The binder, a nanobody, covers a surface of helices, strands and loops on an Immunity protein 35 domain-containing protein from Flavobacteriales, where exposed hydrophobic side chains lie among charged and polar ones.

Target sequence: MLTDKEMLEIAERFIRRVVDKSIEPMLYDNIIKKPYGNIYSFNSKESILTGNFNKSLVGNAPFLVEKETGRVVGFGTSGSLEDYLEAYENGTFTSALDTYWYPDEDRFDYK

Starting binder sequence: EVQLLESGGGEVQPGGSLRLSCAASGFSISDYHMHWYRQAPGKQREWVSTISISGTLYYAESVKGRFTISRDNAKNTLYLQMSSLRAEDTAVYYCARINHPNPASDVWGQGTLVTVKP

A model of the two together, with the target as the first chain:
């Protein structure tokens, strides 16, 4: 079982992995904690620190770091986070391309 | 009650140094990004520096190399060490806990005045 610190380190790696290299990403500090892992959201550093919404990222969906494995689950932007979490918890979550990321291998799973 | 209380402001000569402190109560500073902002007379409030929840340090370009942000989690206190001070650093300095995009949840201190006299 991963600690909050270990999951945070994975989350920091993930946002830098998926955001264009010309943009500095930053996690929001509003972390949703669940028994099965932590849910993070993020944006560009400039939008978060200066409030300049012209610098906001597009398509930056929330993601889960699973506490048991450290696997990252990317949620979509076409539904609410509440709906995605309900589906995840019920075992009805249907994945799209690049839904899962395995941090130890730096590997996306196309399930 | 959530509060932030700044101290350490004062008058200083150009090239001088000051250390600002921000005592937090009602929450743990290690759980949040913690920020310094400043507002010079007649200007809008501007971002100065941040220490993130992961411990990453960020600085505005105008203060890089001269200012150092730090925190002491045991004292629940945020610091800004300012050195090589210039006239343009004259401002009221605020510590803050910011919750973007919902500013209603922001917590600001009352501010501490730093004056760099020529």
């Amino acid at each position: 079982m991963l600690t909050d610190k270990e999951m945070l380190e994975i989350a920091e790696r993930f946002i830098r992995r998926v955001v264009d290299k010309s943009i500095e990403p930053m996690l929001y500090d509003n972390i949703i904690k669940k028994p099965y892992g932590n849910i993070y959201s993020f944006n560009s550093k400039e939008s978060i620190l200066t409030g300049n919404f012209n610098k906001s990222l597009v398509g930056n969906a929330p993601f889960l770091v699973e506490k048991e494995t450290g696997r990252v689950v990317g949620f979509g932007t076409s539904g609410s986070l509440e709906d995605y979490l309900e589906a995840y918890e019920n075992g009805t979550f249907t994945s799209a391309l690049d839904t899962y990321w395995y941090p130890d291998e730096d590997r996306f799973d196309y399930k | 009650e959530v509060q932030l209380l700044e101290s350490g402001g004062g008058e200083v000569q150009p090239g001088g140094s000051l250390r600002l402190s921000c005592a937090a109560s009602g929450f743990s500073i290690s759980d949040y990004h913690m920020h310094w902002y400043r507002q010079a007379p007649g200007k809008q409030r501007e971002w100065v520096s941040t220490i993130s929840i992961s411990g990453t340090l960020y600085y505005a370009e105008s203060v890089k190399g001269r200012f150092t942000i730090s925190r002491d989690n045991a004292k629940n206190t945020l610091y800004l060490q300012m050195s090589s001070l210039r006239a343009e650093d004259t401002a009221v300095y605020y510590c803050a806990r910011i919750n973007h995009p919902n500013p209603a949840s922001d917590v600001w201190g009352q501010g501490t005045l730093v004056t760099v006299k020529p």

All structures and binding changes here come from a computational model's assessment of each interface, and none is measured. Residues are numbered sequentially along each chain, without an antibody numbering scheme. Each candidate is built from and compared with the parent sequence, the best design so far.

The binder's H35, in CDR1, only grazes target L49. If H35W is made, does predicted binding suffer? No, it improves greatly, and the mutation is carried forward. W35 rests against L49, and its larger ring probably covers the leucine better. Elsewhere, binder H100 gains contact with target G51, while binder Y37 loses its hydrogen bond to the L49 backbone.

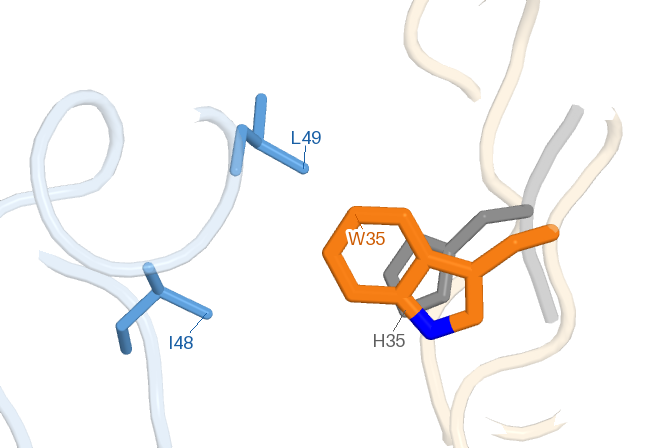
H35W, with the old side chain in gray, the new one in orange and target I48 and L49 in blue. Dashes in these pictures mark polar contacts in a single prediction; the description keeps to bonds found in a majority of the models.

In CDR2, binder Y58 lies against target M26, K45 and L49. Does Y58W tighten or loosen the modelled complex? It loosens it greatly. W58 keeps those neighbors and adds a hydrogen bond to target E24, while binder H100 shifts from target G51 to Y28. These contacts do not readily explain the loss.

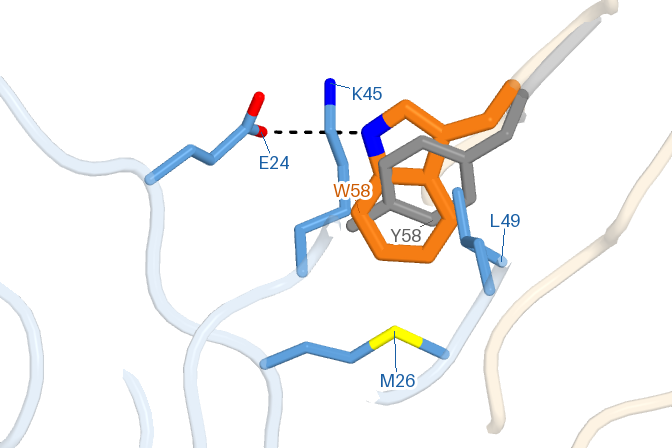
Y58W beside target E24, M26, K45 and L49.

In the binder's CDR3, N99 has no steady partner and P101 touches target Y28. Would you keep or drop a candidate with N99D and P101V? Keep it; predicted binding improves, and both mutations enter the parent sequence. D99 hydrogen-bonds to target N30, and V101 leans on the same residue. Binder W35 also reaches target I48, and binder H100 trades target G51 for Y28. Engaging N30 may explain the gain, though this candidate cannot divide the credit.

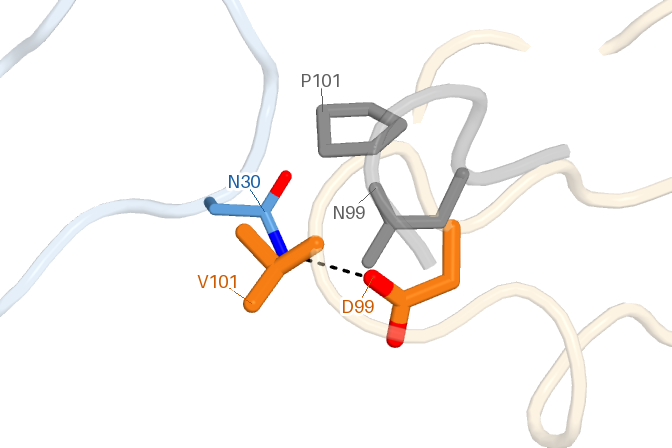
N99D and P101V near target N30, with the old binder laid onto the new pose.

Binder W35 covers target I48 and L49, while S54 in CDR2 hydrogen-bonds to target E12. Is W35K with S54Y a predicted upgrade over the parent sequence? No, it is a large downgrade. The model cannot place this binder reliably. A charge beside hydrophobic residues and a bulky ring in place of serine are both plausible causes.

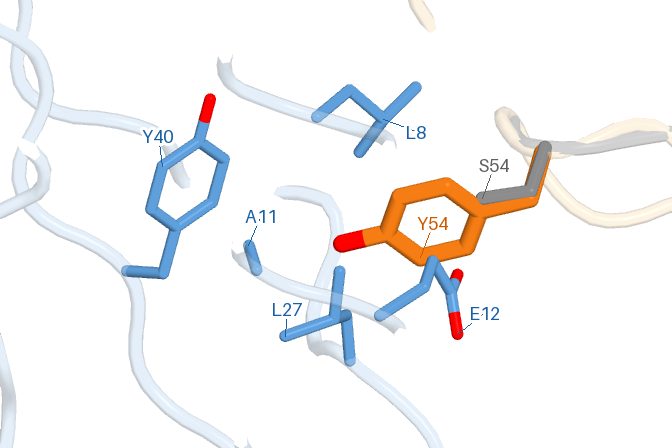
S54Y laid onto the earlier design's pose, near target L8, A11, E12, L27 and Y40.

Binder D31, in CDR1, only brushes target D29, and binder S54 bonds to target E12. What are D31N and S54T together likely to do to binding? They are predicted to diminish it. N31 stays marginal, while T54 touches target L8 and E12 without the hydrogen bond. That missing bond is the likelier cause, although neither mutation is tested alone.

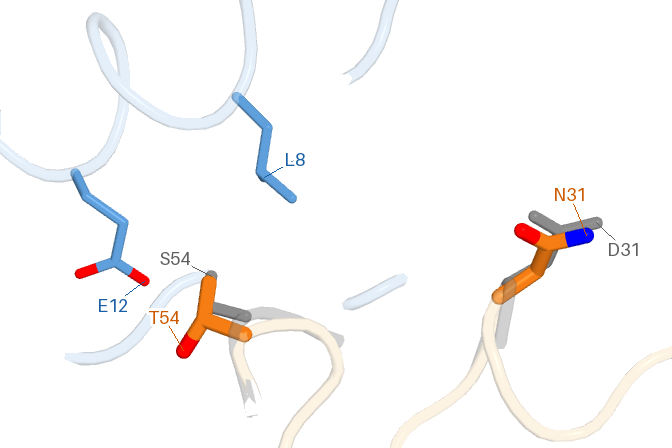
D31N and S54T, with target L8 and E12.

In CDR1, binder H33 sits against target M26 and D29, hydrogen-bonds to the target L27 backbone, and bonds to D29 through its own backbone. If H33N is made, does predicted binding suffer? Yes, severely. N33 preserves all these interactions, so the contacts leave the loss unexplained. Perhaps the histidine ring fills the site better than a small amide.

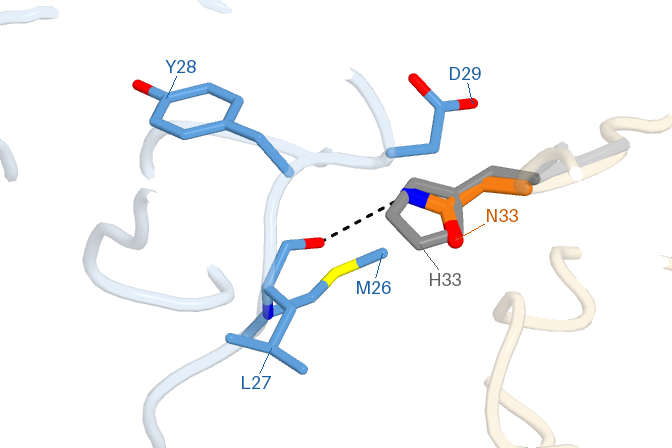
H33N beside target M26, L27, Y28 and D29.

Binder V101 leans on target N30. Does the reversion V101P tighten or loosen the modelled complex? It loosens it. Proline finds no lasting contact with the target. Since binder D99 is still present, valine evidently makes a contribution of its own, probably by reaching N30.

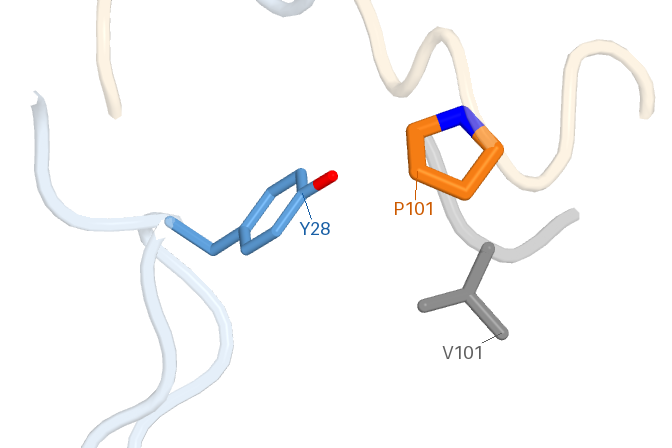
V101P near target Y28, with the old binder laid onto the new pose.

Binder I98, in CDR3, has only glancing contact with target D29. Would you keep I98R or drop it? Either way; predicted binding hardly shifts, and the parent sequence retains isoleucine. R98 is just as peripheral, which may explain why its charge matters little. Binder H100 gains a hydrogen bond to target N30 without evident benefit.

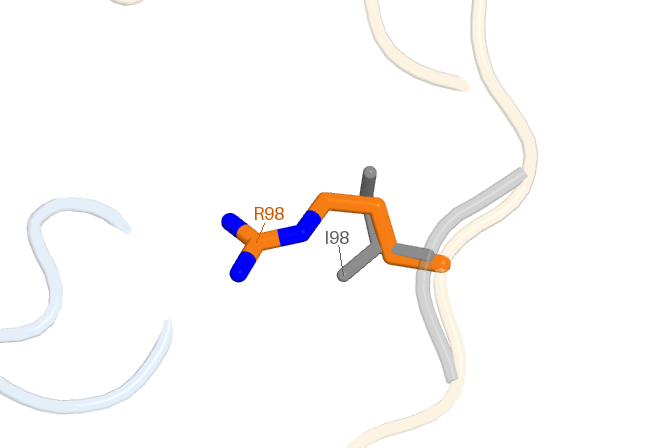
I98R, with no target residue close enough to be drawn.

Binder S54 and D99 hydrogen-bond to target E12 and N30, respectively. Is S54M with D99H an upgrade for predicted binding? No, it is a steep downgrade. M54 spreads over target L8, E9 and E12 but lacks serine's bond. H99 still bonds to N30 and now presses against it, while binder V101 loses its contact there. Either disturbance could be responsible.

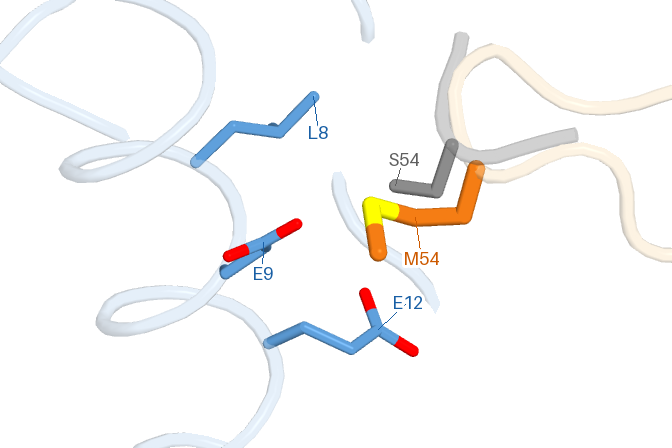
S54M beside target L8, E9 and E12.

Binder Y58 spans target M26, K45 and L49. What is Y58I likely to do to binding? The model expects it to diminish binding. I58 meets the same residues, but binder T50 loses touch with L49. With tryptophan also faring poorly, the site seems to suit tyrosine's particular size and flat shape.

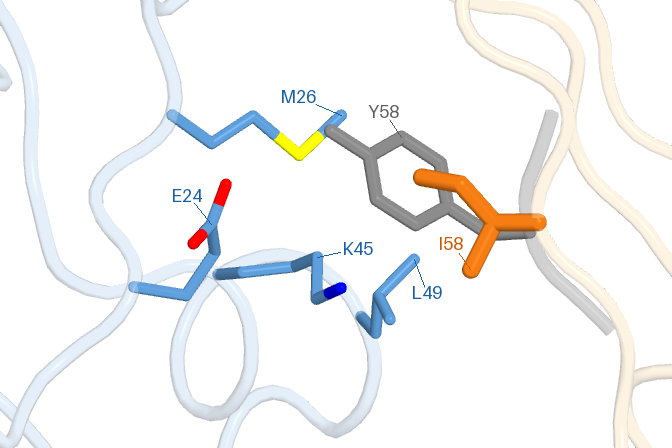
Y58I among target E24, M26, K45 and L49.

Binder W35 lies across target I48 and L49. If the reversion W35H is made, does predicted binding suffer? Yes, heavily. Histidine loses I48 and scarcely reaches L49, suggesting that covering this hydrophobic pair remains important after the CDR3 changes.

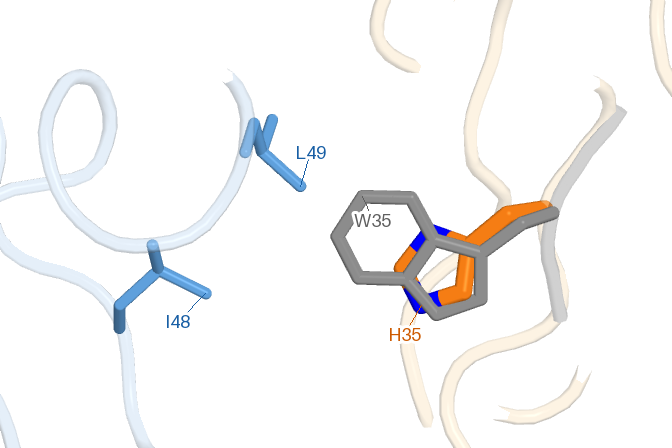
W35H facing target I48 and L49.

Does W35Y, which offers the same target pair a different aromatic ring, tighten or loosen the modelled complex? It loosens it, though less than histidine does. Binder Y35 touches target L49 and hydrogen-bonds to the I48 backbone. CDR3 contacts also rearrange, with binder D99 and V101 both letting go of target N30. A new polar bond apparently cannot replace tryptophan's broad nonpolar face.

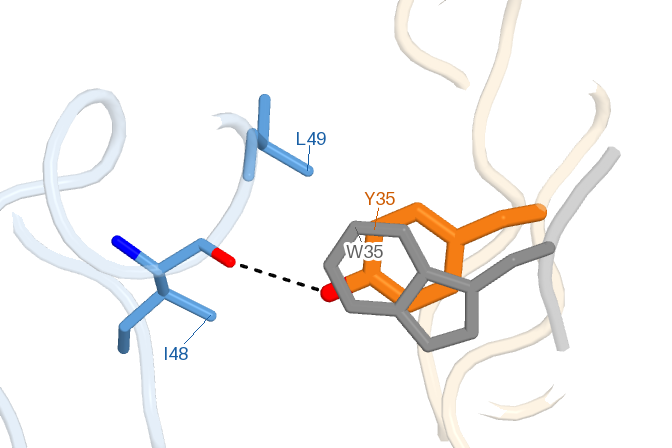
W35Y facing target I48 and L49.

In CDR2, binder I53 contacts target L8 and D29, next to the bond from binder S54 to target E12. Would you keep or drop I53L with S54T? Drop it; predicted binding suffers. L53 keeps isoleucine's partners, while T54 again touches L8 and E12 without bonding. Threonine has a hydroxyl, but its extra methyl may turn that group away.

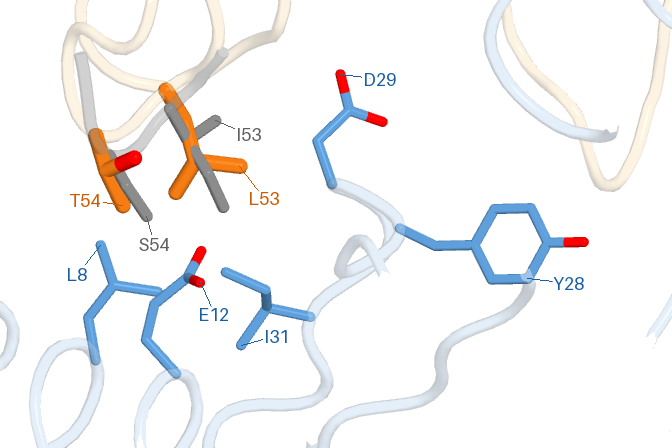
I53L and S54T near target L8, E12, Y28, D29 and I31.

Binder Y32, in CDR1, skims target D29, while binder S54 holds target E12. Is Y32F with S54Y a predicted upgrade? No, it is a downgrade. F32 remains at the margin, and Y54 lies over target L8, E9 and E12 with no hydrogen bond. Wider contact seems a poor exchange for that bond, though Y32F may share the blame.

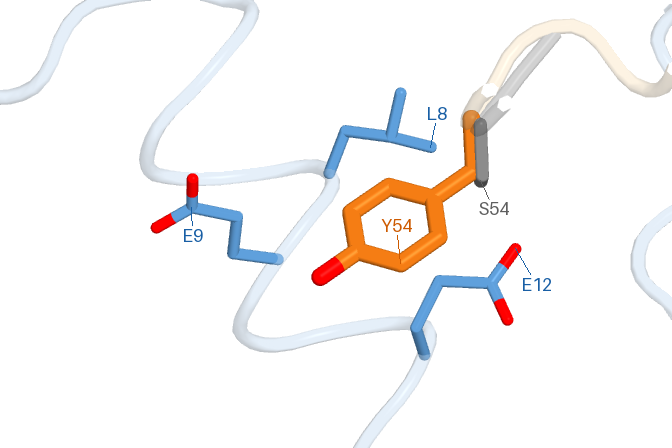
S54Y beside target L8, E9 and E12.

At the same binder positions, facing target D29 and E12, what are Y32T and S54G likely to do to binding? They are expected to weaken it. T32 still only skims D29. G54 gives up E12 and just brushes target L8, and binder I53 loses D29. Glycine lacks the hydroxyl and may also make CDR2 more flexible, but its effect is not isolated.

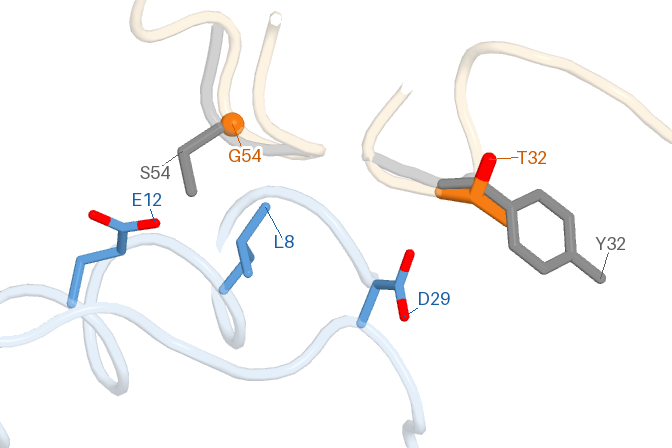
Y32T and S54G, with target L8, E12 and D29.

Binder H33 nestles against target M26, L27 and D29. If H33Y is made, does predicted binding suffer? Yes, greatly. No dependable pose emerges, so the new contacts are unknown. Tyrosine may be too long for a position so close to the target's backbone.

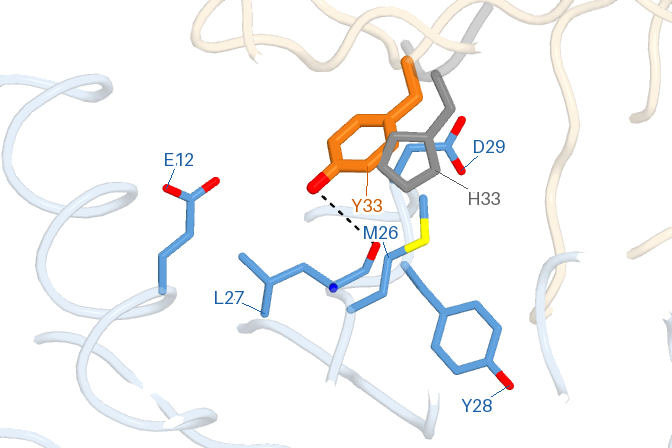
H33Y near target E12, M26, L27, Y28 and D29.

Binder H33 bonds to target L27 and D29, and binder D99 to target N30. Do H33P and D99A together tighten or loosen the modelled complex? They loosen it sharply, leaving the binder's placement uncertain. Proline has neither histidine's polar ring nor a backbone NH, and alanine's side chain cannot hydrogen-bond, so either could contribute.

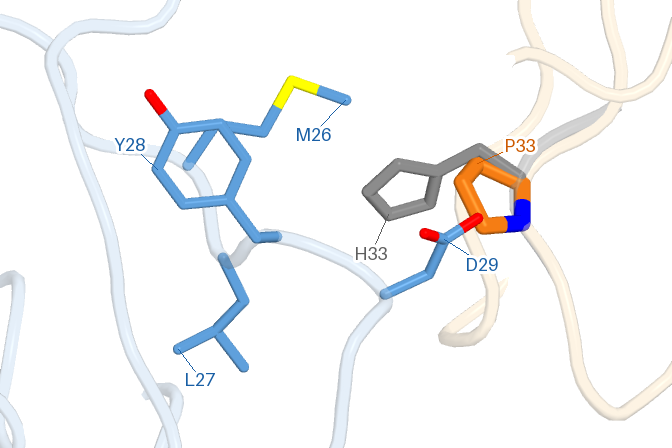
H33P laid onto the earlier design's pose, near target M26, L27, Y28 and D29.

Binder V101 contacts target N30. Would you keep V101F or drop it? Keep it; predicted binding improves, and phenylalanine joins the parent sequence. F101 retains N30 and extends to target Y28 and S41. Its ring probably covers surface that valine and proline are too small to span.

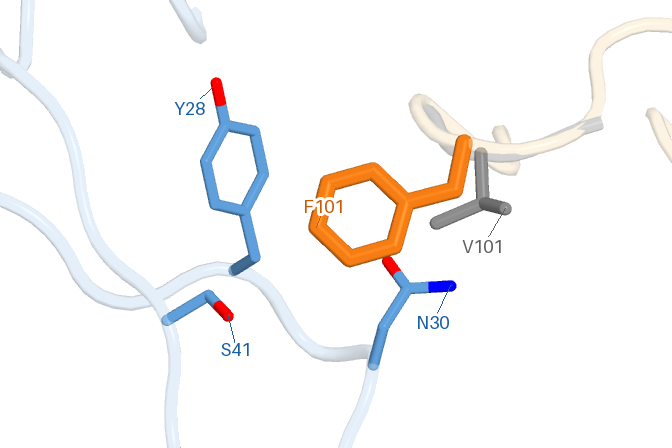
V101F beside target Y28, N30 and S41.

Binder I53 rests against target L8 and D29. Is I53M an upgrade for predicted binding? No, it is a sideways move, and isoleucine stays. M53 keeps both partners and adds target L27 and I31. The cost of ordering a flexible side chain may cancel the benefit of its reach.

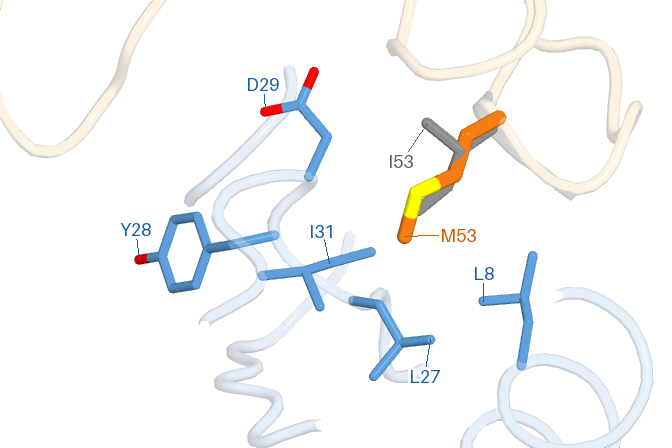
I53M among target L8, L27, Y28, D29 and I31.

The best design overall carries H35W, N99D and P101F. It is predicted to bind far better than the starting binder, and its interface is modelled with confidence.

Final binder sequence: EVQLLESGGGEVQPGGSLRLSCAASGFSISDYHMWWYRQAPGKQREWVSTISISGTLYYAESVKGRFTISRDNAKNTLYLQMSSLRAEDTAVYYCARIDHFNPASDVWGQGTLVTVKP

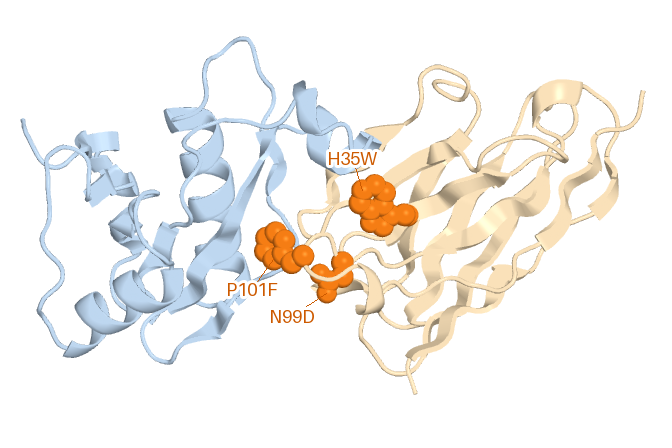
The whole final complex, with the target in pale blue, the binder in pale orange and the side chains changed by H35W, N99D and P101F as orange spheres.

On this target, the predictions favor broad aromatic side chains at binder positions 35 and 101: tryptophan over target I48 and L49, and phenylalanine against target Y28, N30 and S41. Binder W47, T50 and Y58 complete the cover around L49, with tyrosine preferred to tryptophan or isoleucine at 58. Binder H100 lies against Y28 and bonds to the I48 backbone, and position 53 accepts isoleucine or methionine against target L8.

Among the binder's polar contacts, the predictions favor histidine at 33, along target M26 to D29. They also favor serine at 54 for bonding to target E12 and aspartate at 99 for bonding to N30, although these positions change only in paired mutations. They argue against shrinking W35, replacing H33, or giving up the E12 bond for extra bulk. Added contacts alone do not guarantee better predicted binding; the size and shape of the side chain appear to matter as well.